# Side-chain changes in a nanobody modelled against a DUF2384 domain-containing protein

The nanobody covered a largely helical surface of its target, a DUF2384 domain-containing protein, where hydrophobic side chains lay among polar and charged ones.

Target sequence: MSWEDLDDPTPPDVRGTAQQREDLAKLCLRVFGTEEGKKLLQWLQDMYVNVPIAVPGTDSSHAYYAEGCRNVVRDIMARINQARNL

Starting nanobody: EVQLVESGGGLVQAGGFLRLSCELRGSTFSNSAMAWFRQAPGKEREFVAGMSYYTEYAEFVKGRFTISRDNAKSTVYLQMSSLKPEDTAIYFCARAKYMLGLEDEEDVEYWGRGTQVTVSS

This is the structural model for those sequences.
Amino acid sequence: MSWEDLDDPTPPDVRGTAQQREDLAKLCLRVFGTEEGKKLLQWLQDMYVNVPIAVPGTDSSHAYYAEGCRNVVRDIMARINQARNL
Amino acid sequence: EVQLVESGGGLVQAGGFLRLSCELRGSTFSNSAMAWFRQAPGKEREFVAGMSYYTEYAEFVKGRFTISRDNAKSTVYLQMSSLKPEDTAIYFCARAKYMLGLEDEEDVEYWGRGTQVTVSS
Repeated sequence: MSWEDLDDPTPPDVRGTAQQREDLAKLCLRVFGTEEGKKLLQWLQDMYVNVPIAVPGTDSSHAYYAEGCRNVVRDIMARINQARNL
Repeated sequence: EVQLVESGGGLVQAGGFLRLSCELRGSTFSNSAMAWFRQAPGKEREFVAGMSYYTEYAEFVKGRFTISRDNAKSTVYLQMSSLKPEDTAIYFCARAKYMLGLEDEEDVEYWGRGTQVTVSS
């Protein structure tokens, strides 16, 4: 799988072929399923997912930024789970 | 001190049901990876079910057991139905280090003392 396969533009609701999406999910599981990968995924969750987004006294731009960071980790987790269900 | 407090074990007839409970004390329960293992006499301890952001079940209990959690009570549950004599074992609650690889016994950081489940024919 090349970087172009991951970044190829597609219609908004379809990102590459079904095979390309499956390959990416398997890659995520393969990488994060290693001993080092499990530690890294846990660190990402602790840093970006297990923290509050809406902190009193901060403006909405901080909340949007924090949600964006959280969504990256959630996307990785979702792809891992997709591969587990194949 | 982190403690896992199991309850709900006992003697039940084949075809029956039990709900095991495990309360985590002394640590944050939210977002924790929790699992159930079991050990029958003369056998190695084996994975039964686990839960982090997803659920995982051993093949031998698929469709008969359901893992769930109640974050307000810091408790994970194992709802066991259609019980068979082969399900007789000591059931252990476990908290895992990582959210992935729930079946990996080597990654368990805390074990409960276990609760006996006995299924009579």

All structures and effects on binding were computed rather than measured, with outcomes reflecting how each predicted interface was rated. Numbering is sequential along each chain, not by an antibody scheme. Each design changed one nanobody residue in the baseline, the best design up to that point, and was compared with it.

## Lys97 to Gly

Changing Lys97 to Gly in CDR3 made the modelled interface deteriorate. The lysine had only grazed target Gln42, and the variant could not be placed reliably, so contacts explained little. Glycine may have loosened the loop.

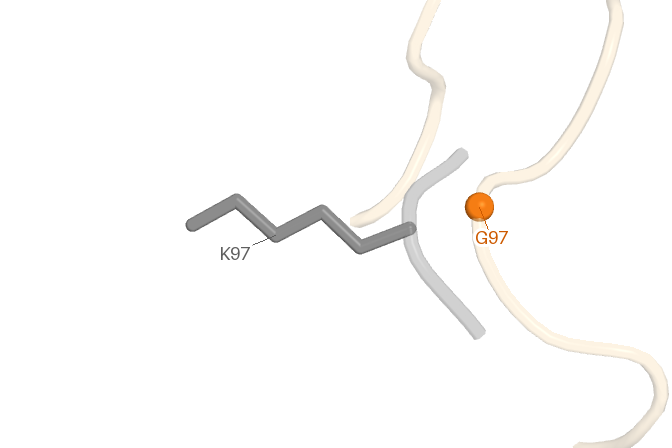
Lys97 to Gly, with the old side chain gray and the new residue orange; target residues, blue in close-ups, were too distant to draw. Each close-up shows one of several predicted models, with close polar atoms joined by dashes; some don't hold up in repeat predictions, and the text doesn't count them.

## Asn31 to Tyr

Replacing Asn31 with Tyr in CDR1 was expected to hurt. The asparagine had rested against target Asn50 and hydrogen-bonded to it. No dependable pose emerged with tyrosine, whose long ring perhaps could not reproduce that close pairing of amides.

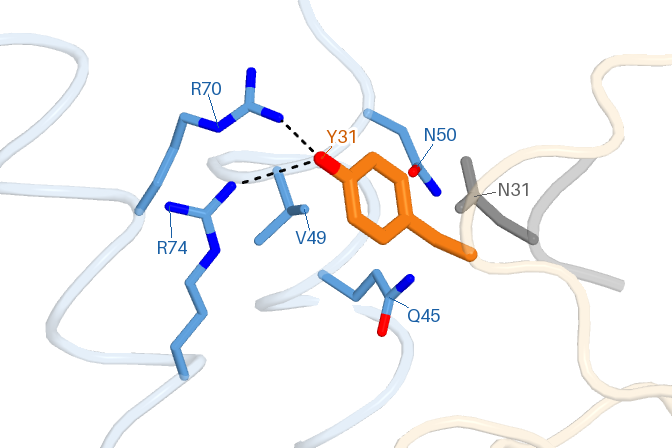
Asn31 to Tyr, with target Gln45, Val49, Asn50, Arg70 and Arg74.

## Tyr98 to Ile

With Tyr98 changed to Ile in CDR3, the modelled interface deteriorated. The tyrosine had lain against target Lys38, Lys39 and Gln42, whose long side chains can support a flat ring. Isoleucine may have lacked the reach, although its placement was uncertain.

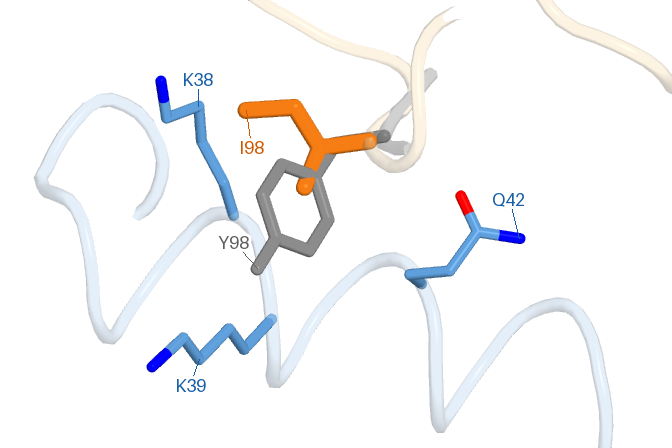
Tyr98 to Ile, overlaid on the baseline pose beside target Lys38, Lys39 and Gln42.

## Leu100 to Trp

The CDR3 change of Leu100 to Trp was expected to hurt binding. Leucine had occupied a mostly hydrophobic patch formed by target Phe32, Lys38, Leu41 and Ile80. The variant had no convincing pose, possibly because the indole was too bulky for this space.

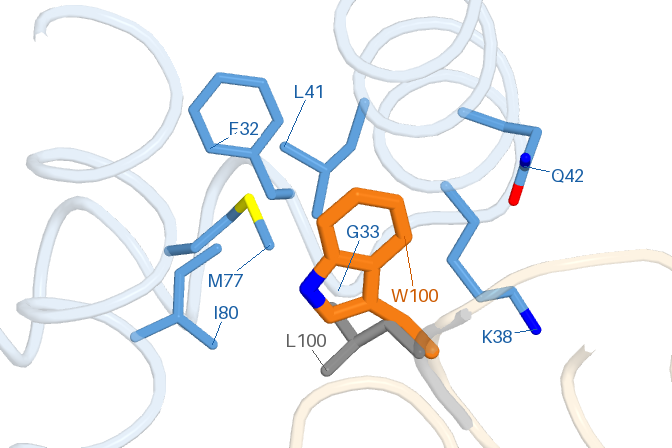
Leu100 to Trp, overlaid on the baseline pose near target Phe32, Lys38, Leu41, Met77 and Ile80.

## Leu100 to Met

The modelled interface deteriorated when Leu100 became Met. Methionine's contacts could not be established. It is hydrophobic and close to leucine in size, which suggested that a flexible, unbranched chain was a poorer fit near target Leu41 and Ile80.

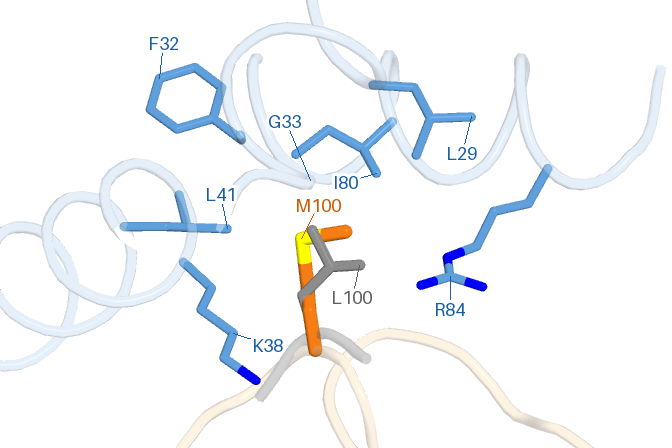
Leu100 to Met, with target Phe32, Lys38, Leu41 and Ile80.

## Met99 to His

Exchanging Met99 for His in CDR3 was expected to hurt. Methionine had packed against target Leu41, Gln42, Gln45 and Met77, while its backbone hydrogen-bonded to Gln42. The new pose was unresolved, but a polar ring plausibly made a poor partner for the target's leucine and methionine.

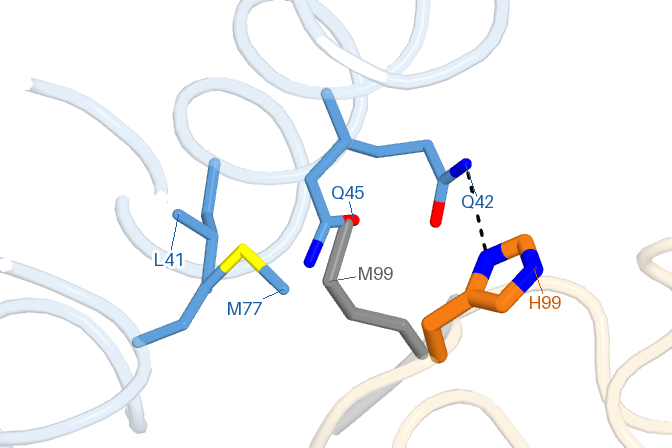
Met99 to His, with target Leu41, Gln42, Gln45 and Met77.

## Leu100 to Ala

Shortening Leu100 to Ala caused the modelled interface to deteriorate. The prediction offered no trustworthy contacts, though a lone methyl group probably covered too little of the hydrophobic patch around target Leu41.

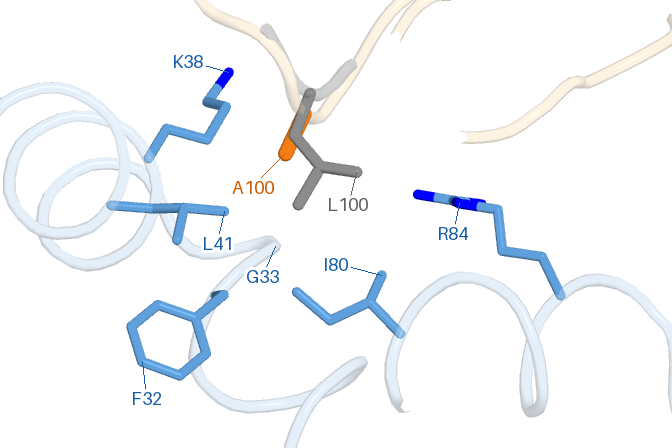
Leu100 to Ala, with target Phe32, Lys38, Leu41 and Ile80.

## Tyr53 to Met

Changing Tyr53 to Met in CDR2 left the modelled interface about the same. Both side chains packed against target Met77, but only tyrosine hydrogen-bonded to its backbone. Packing therefore seemed to matter more here than that bond. The starting nanobody remained the baseline.

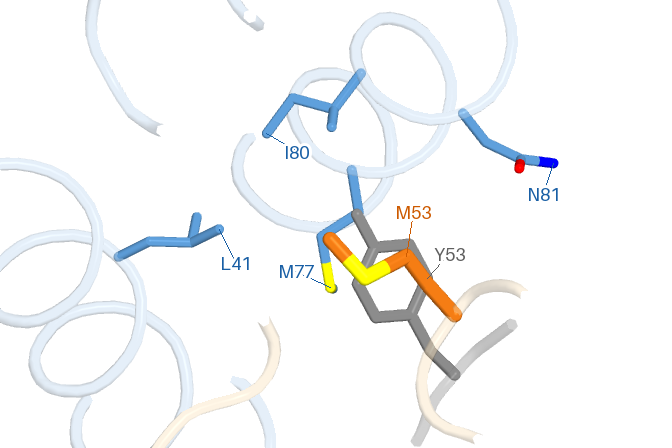
Tyr53 to Met, with target Leu41, Met77, Ile80 and Asn81.

## Tyr98 to Phe

The change of Tyr98 to Phe was expected to hurt. It removed only the hydroxyl from the side chain that had lain against target Lys38, Lys39 and Gln42, yet the nanobody could no longer be positioned with confidence. The polar tip may have suited these neighbours, although no hydrogen bond had been identified to explain the result.

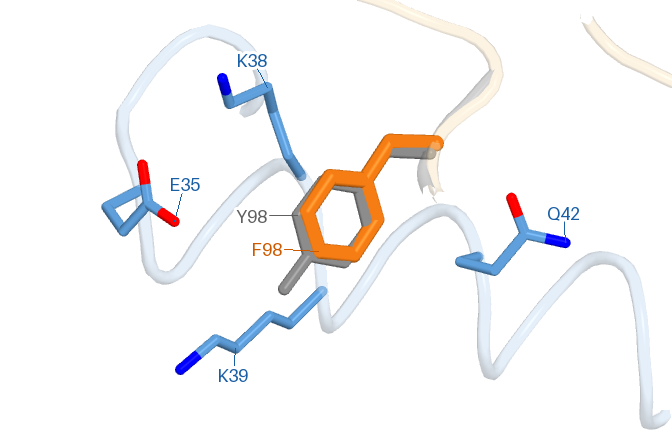
Tyr98 to Phe, with target Glu35, Lys38, Lys39 and Gln42.

## Met99 to Ile

With Met99 changed to Ile, the modelled interface improved, and this design became the baseline. Isoleucine kept the packing against target Leu41, Gln45 and Met77 and the backbone hydrogen bond to Gln42, while giving up packing against Gln42. Since it gained no partner, the benefit may have come from a less flexible, β-branched side chain that stayed hydrophobic, unlike histidine.

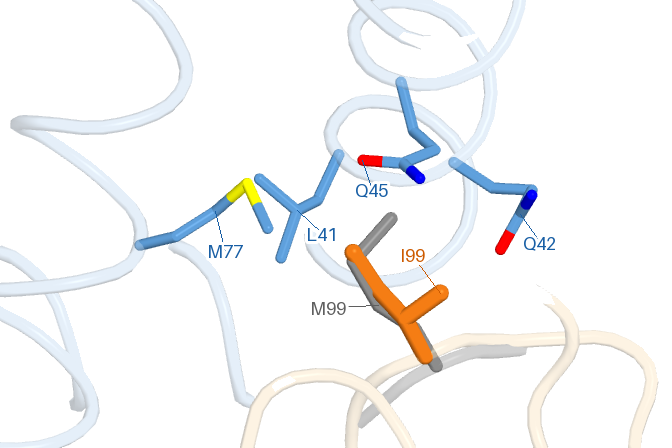
Met99 to Ile, with target Leu41, Gln42, Gln45 and Met77.

## Tyr54 to Lys

Replacing Tyr54 with Lys in CDR2 made the modelled interface deteriorate sharply. The ring had leaned on target Arg84, and the variant yielded no reliable arrangement. Losing aromatic surface and bringing a positive charge near the arginine could both have contributed.

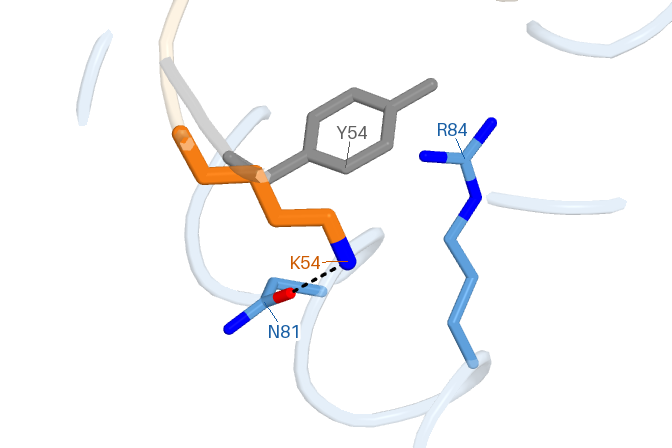
Tyr54 to Lys, with target Asn81 and Arg84.

## Leu100 to Val

Shortening Leu100 to Val was expected to help, and the change joined Ile99 in the baseline. Valine retained target Lys38, Leu41 and Ile80 as partners, lost Phe32 and gained Met77. Set beside tryptophan, methionine and alanine, this suggested a preference for a compact, branched side chain. Those three had been tried next to Met99, however, so the comparison was imperfect.

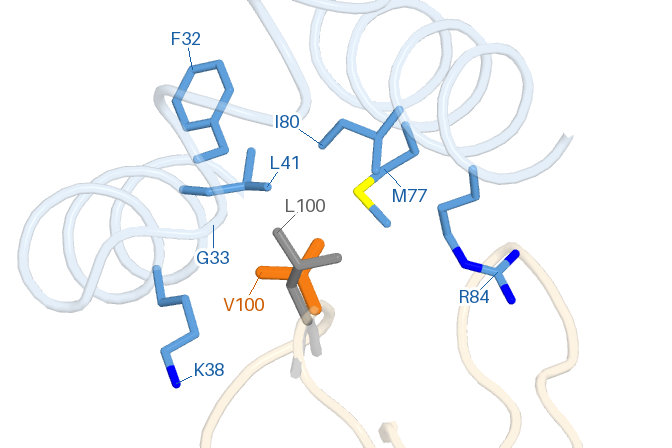
Leu100 to Val, with target Phe32, Lys38, Leu41, Met77 and Ile80.

## Thr55 to Asp

The modelled interface improved when Thr55 became Asp in CDR2, and the change was carried forward with Ile99 and Val100. Threonine had only brushed target Arg84, and aspartate made no persistent contact with the target. The neighbouring nanobody residue Tyr54, however, left target Arg84 and gained packing against Ala78. The benefit may thus have been indirect, through a shift in how the loop sat.

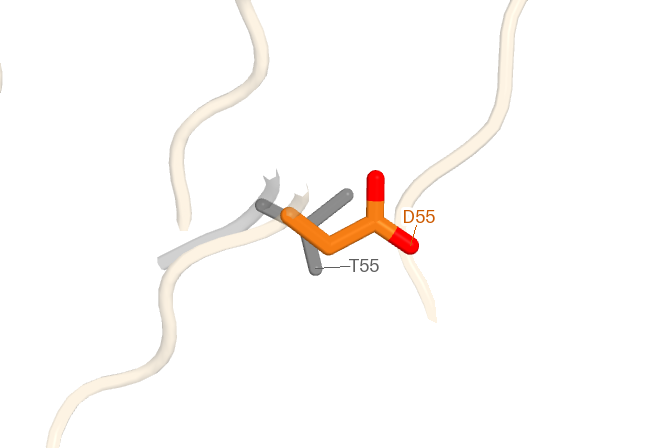
Thr55 to Asp, with no target residue near enough to draw.

## Ser30 to Arg

Exchanging Ser30 for Arg in CDR1 was expected neither to help nor to hurt, and serine was retained. Neither residue engaged the target consistently, which probably explained why the added length and charge mattered little.

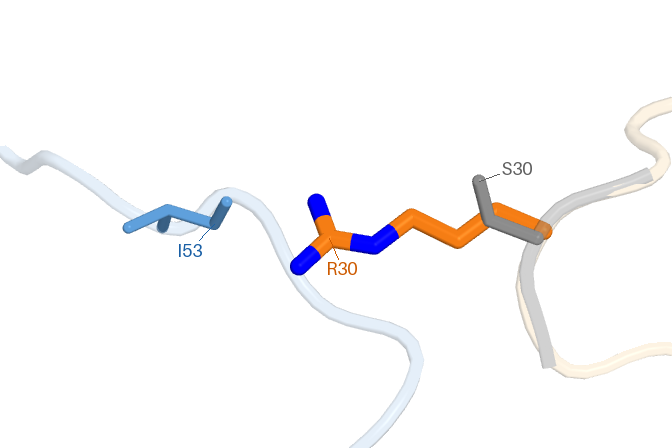
Ser30 to Arg, with target Ile53.

## Glu56 to Tyr

After Glu56 was changed to Tyr in CDR2, the modelled interface was essentially as good as before, and the baseline stood. Glutamate had both packed against target Arg84 and formed a salt bridge with it, whereas tyrosine kept only the packing. Contact between the ring and the arginine may have offset the lost charge pair.

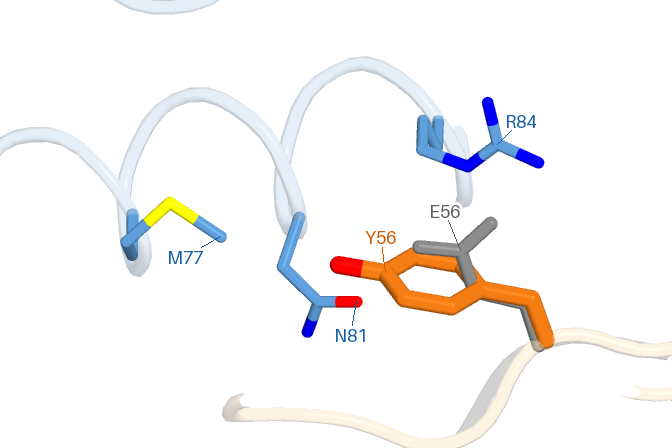
Glu56 to Tyr, with target Met77, Asn81 and Arg84.

## Tyr54 to Asn

Changing Tyr54 to Asn was expected to hurt. In this baseline the tyrosine spanned target Met77, Ala78 and Asn81, while asparagine reached only Asn81. Together with the lysine result, this suggested that the position benefited from a broad aromatic surface.

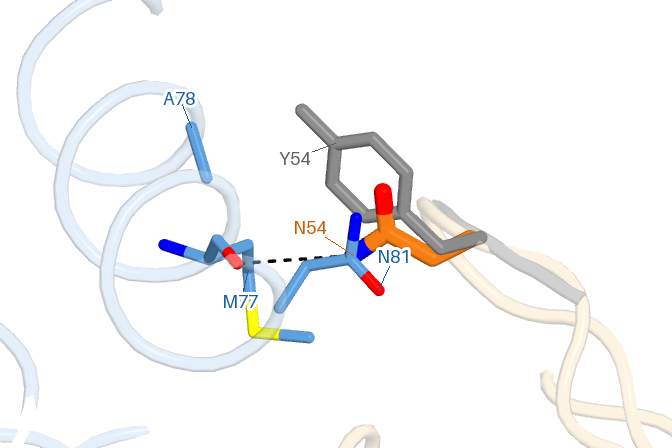
Tyr54 to Asn, with target Met77, Ala78 and Asn81.

## Met99 to Ile, Leu100 to Val and Thr55 to Asp combined

The best design carried these three changes. Its modelled interface was greatly improved over that of the starting nanobody, although confidence in the predicted interface was moderate.

Best design: EVQLVESGGGLVQAGGFLRLSCELRGSTFSNSAMAWFRQAPGKEREFVAGMSYYDEYAEFVKGRFTISRDNAKSTVYLQMSSLKPEDTAIYFCARAKYIVGLEDEEDVEYWGRGTQVTVSS

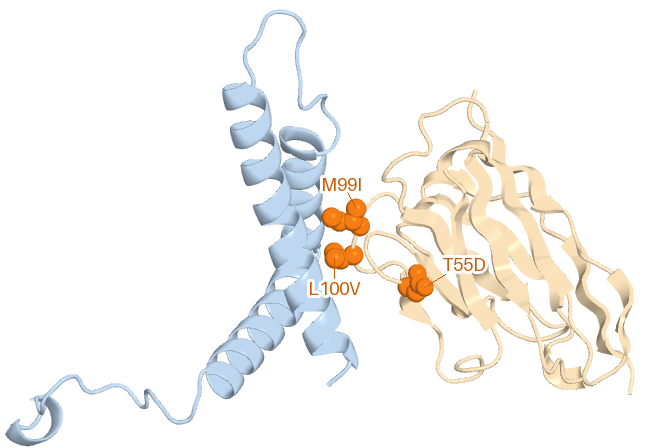
The whole complex, with the target pale blue, the nanobody pale orange and the side chains of Asp55, Ile99 and Val100 as orange spheres.

## What the predictions favored against this target

In CDR3, the predictions favored compact, branched hydrophobic residues at positions 99 and 100, where isoleucine and valine shared target Leu41 and Met77. They also favored tyrosine at 98, against target Lys38, Lys39 and Gln42. Nanobody Asp104 and Asp107 formed salt bridges with target Lys38, and Asp107 also lay near the like charge of target Glu35, but neither aspartate was varied.

In CDR2, the preferred residues were tyrosine at 54, across target Met77, Ala78 and Asn81, and aspartate at 55, apparently in a supporting role. Nanobody Tyr53 ended up against target Gln45, Val73, Arg74 and Met77, with a hydrogen bond to Gln45, while Glu56 paired with target Arg84. Positions 53 and 56 each tolerated a replacement that preserved packing, although 53 was tested only in the starting nanobody. In CDR1, the small amide of Asn31 was favored opposite target Asn50.

The predictions argued against glycine at nanobody position 97, tyrosine at 31, isoleucine or phenylalanine at 98, histidine at 99, and a very large, very small or unbranched side chain at 100. They also disfavored giving up the ring at 54, most strongly for a positively charged lysine.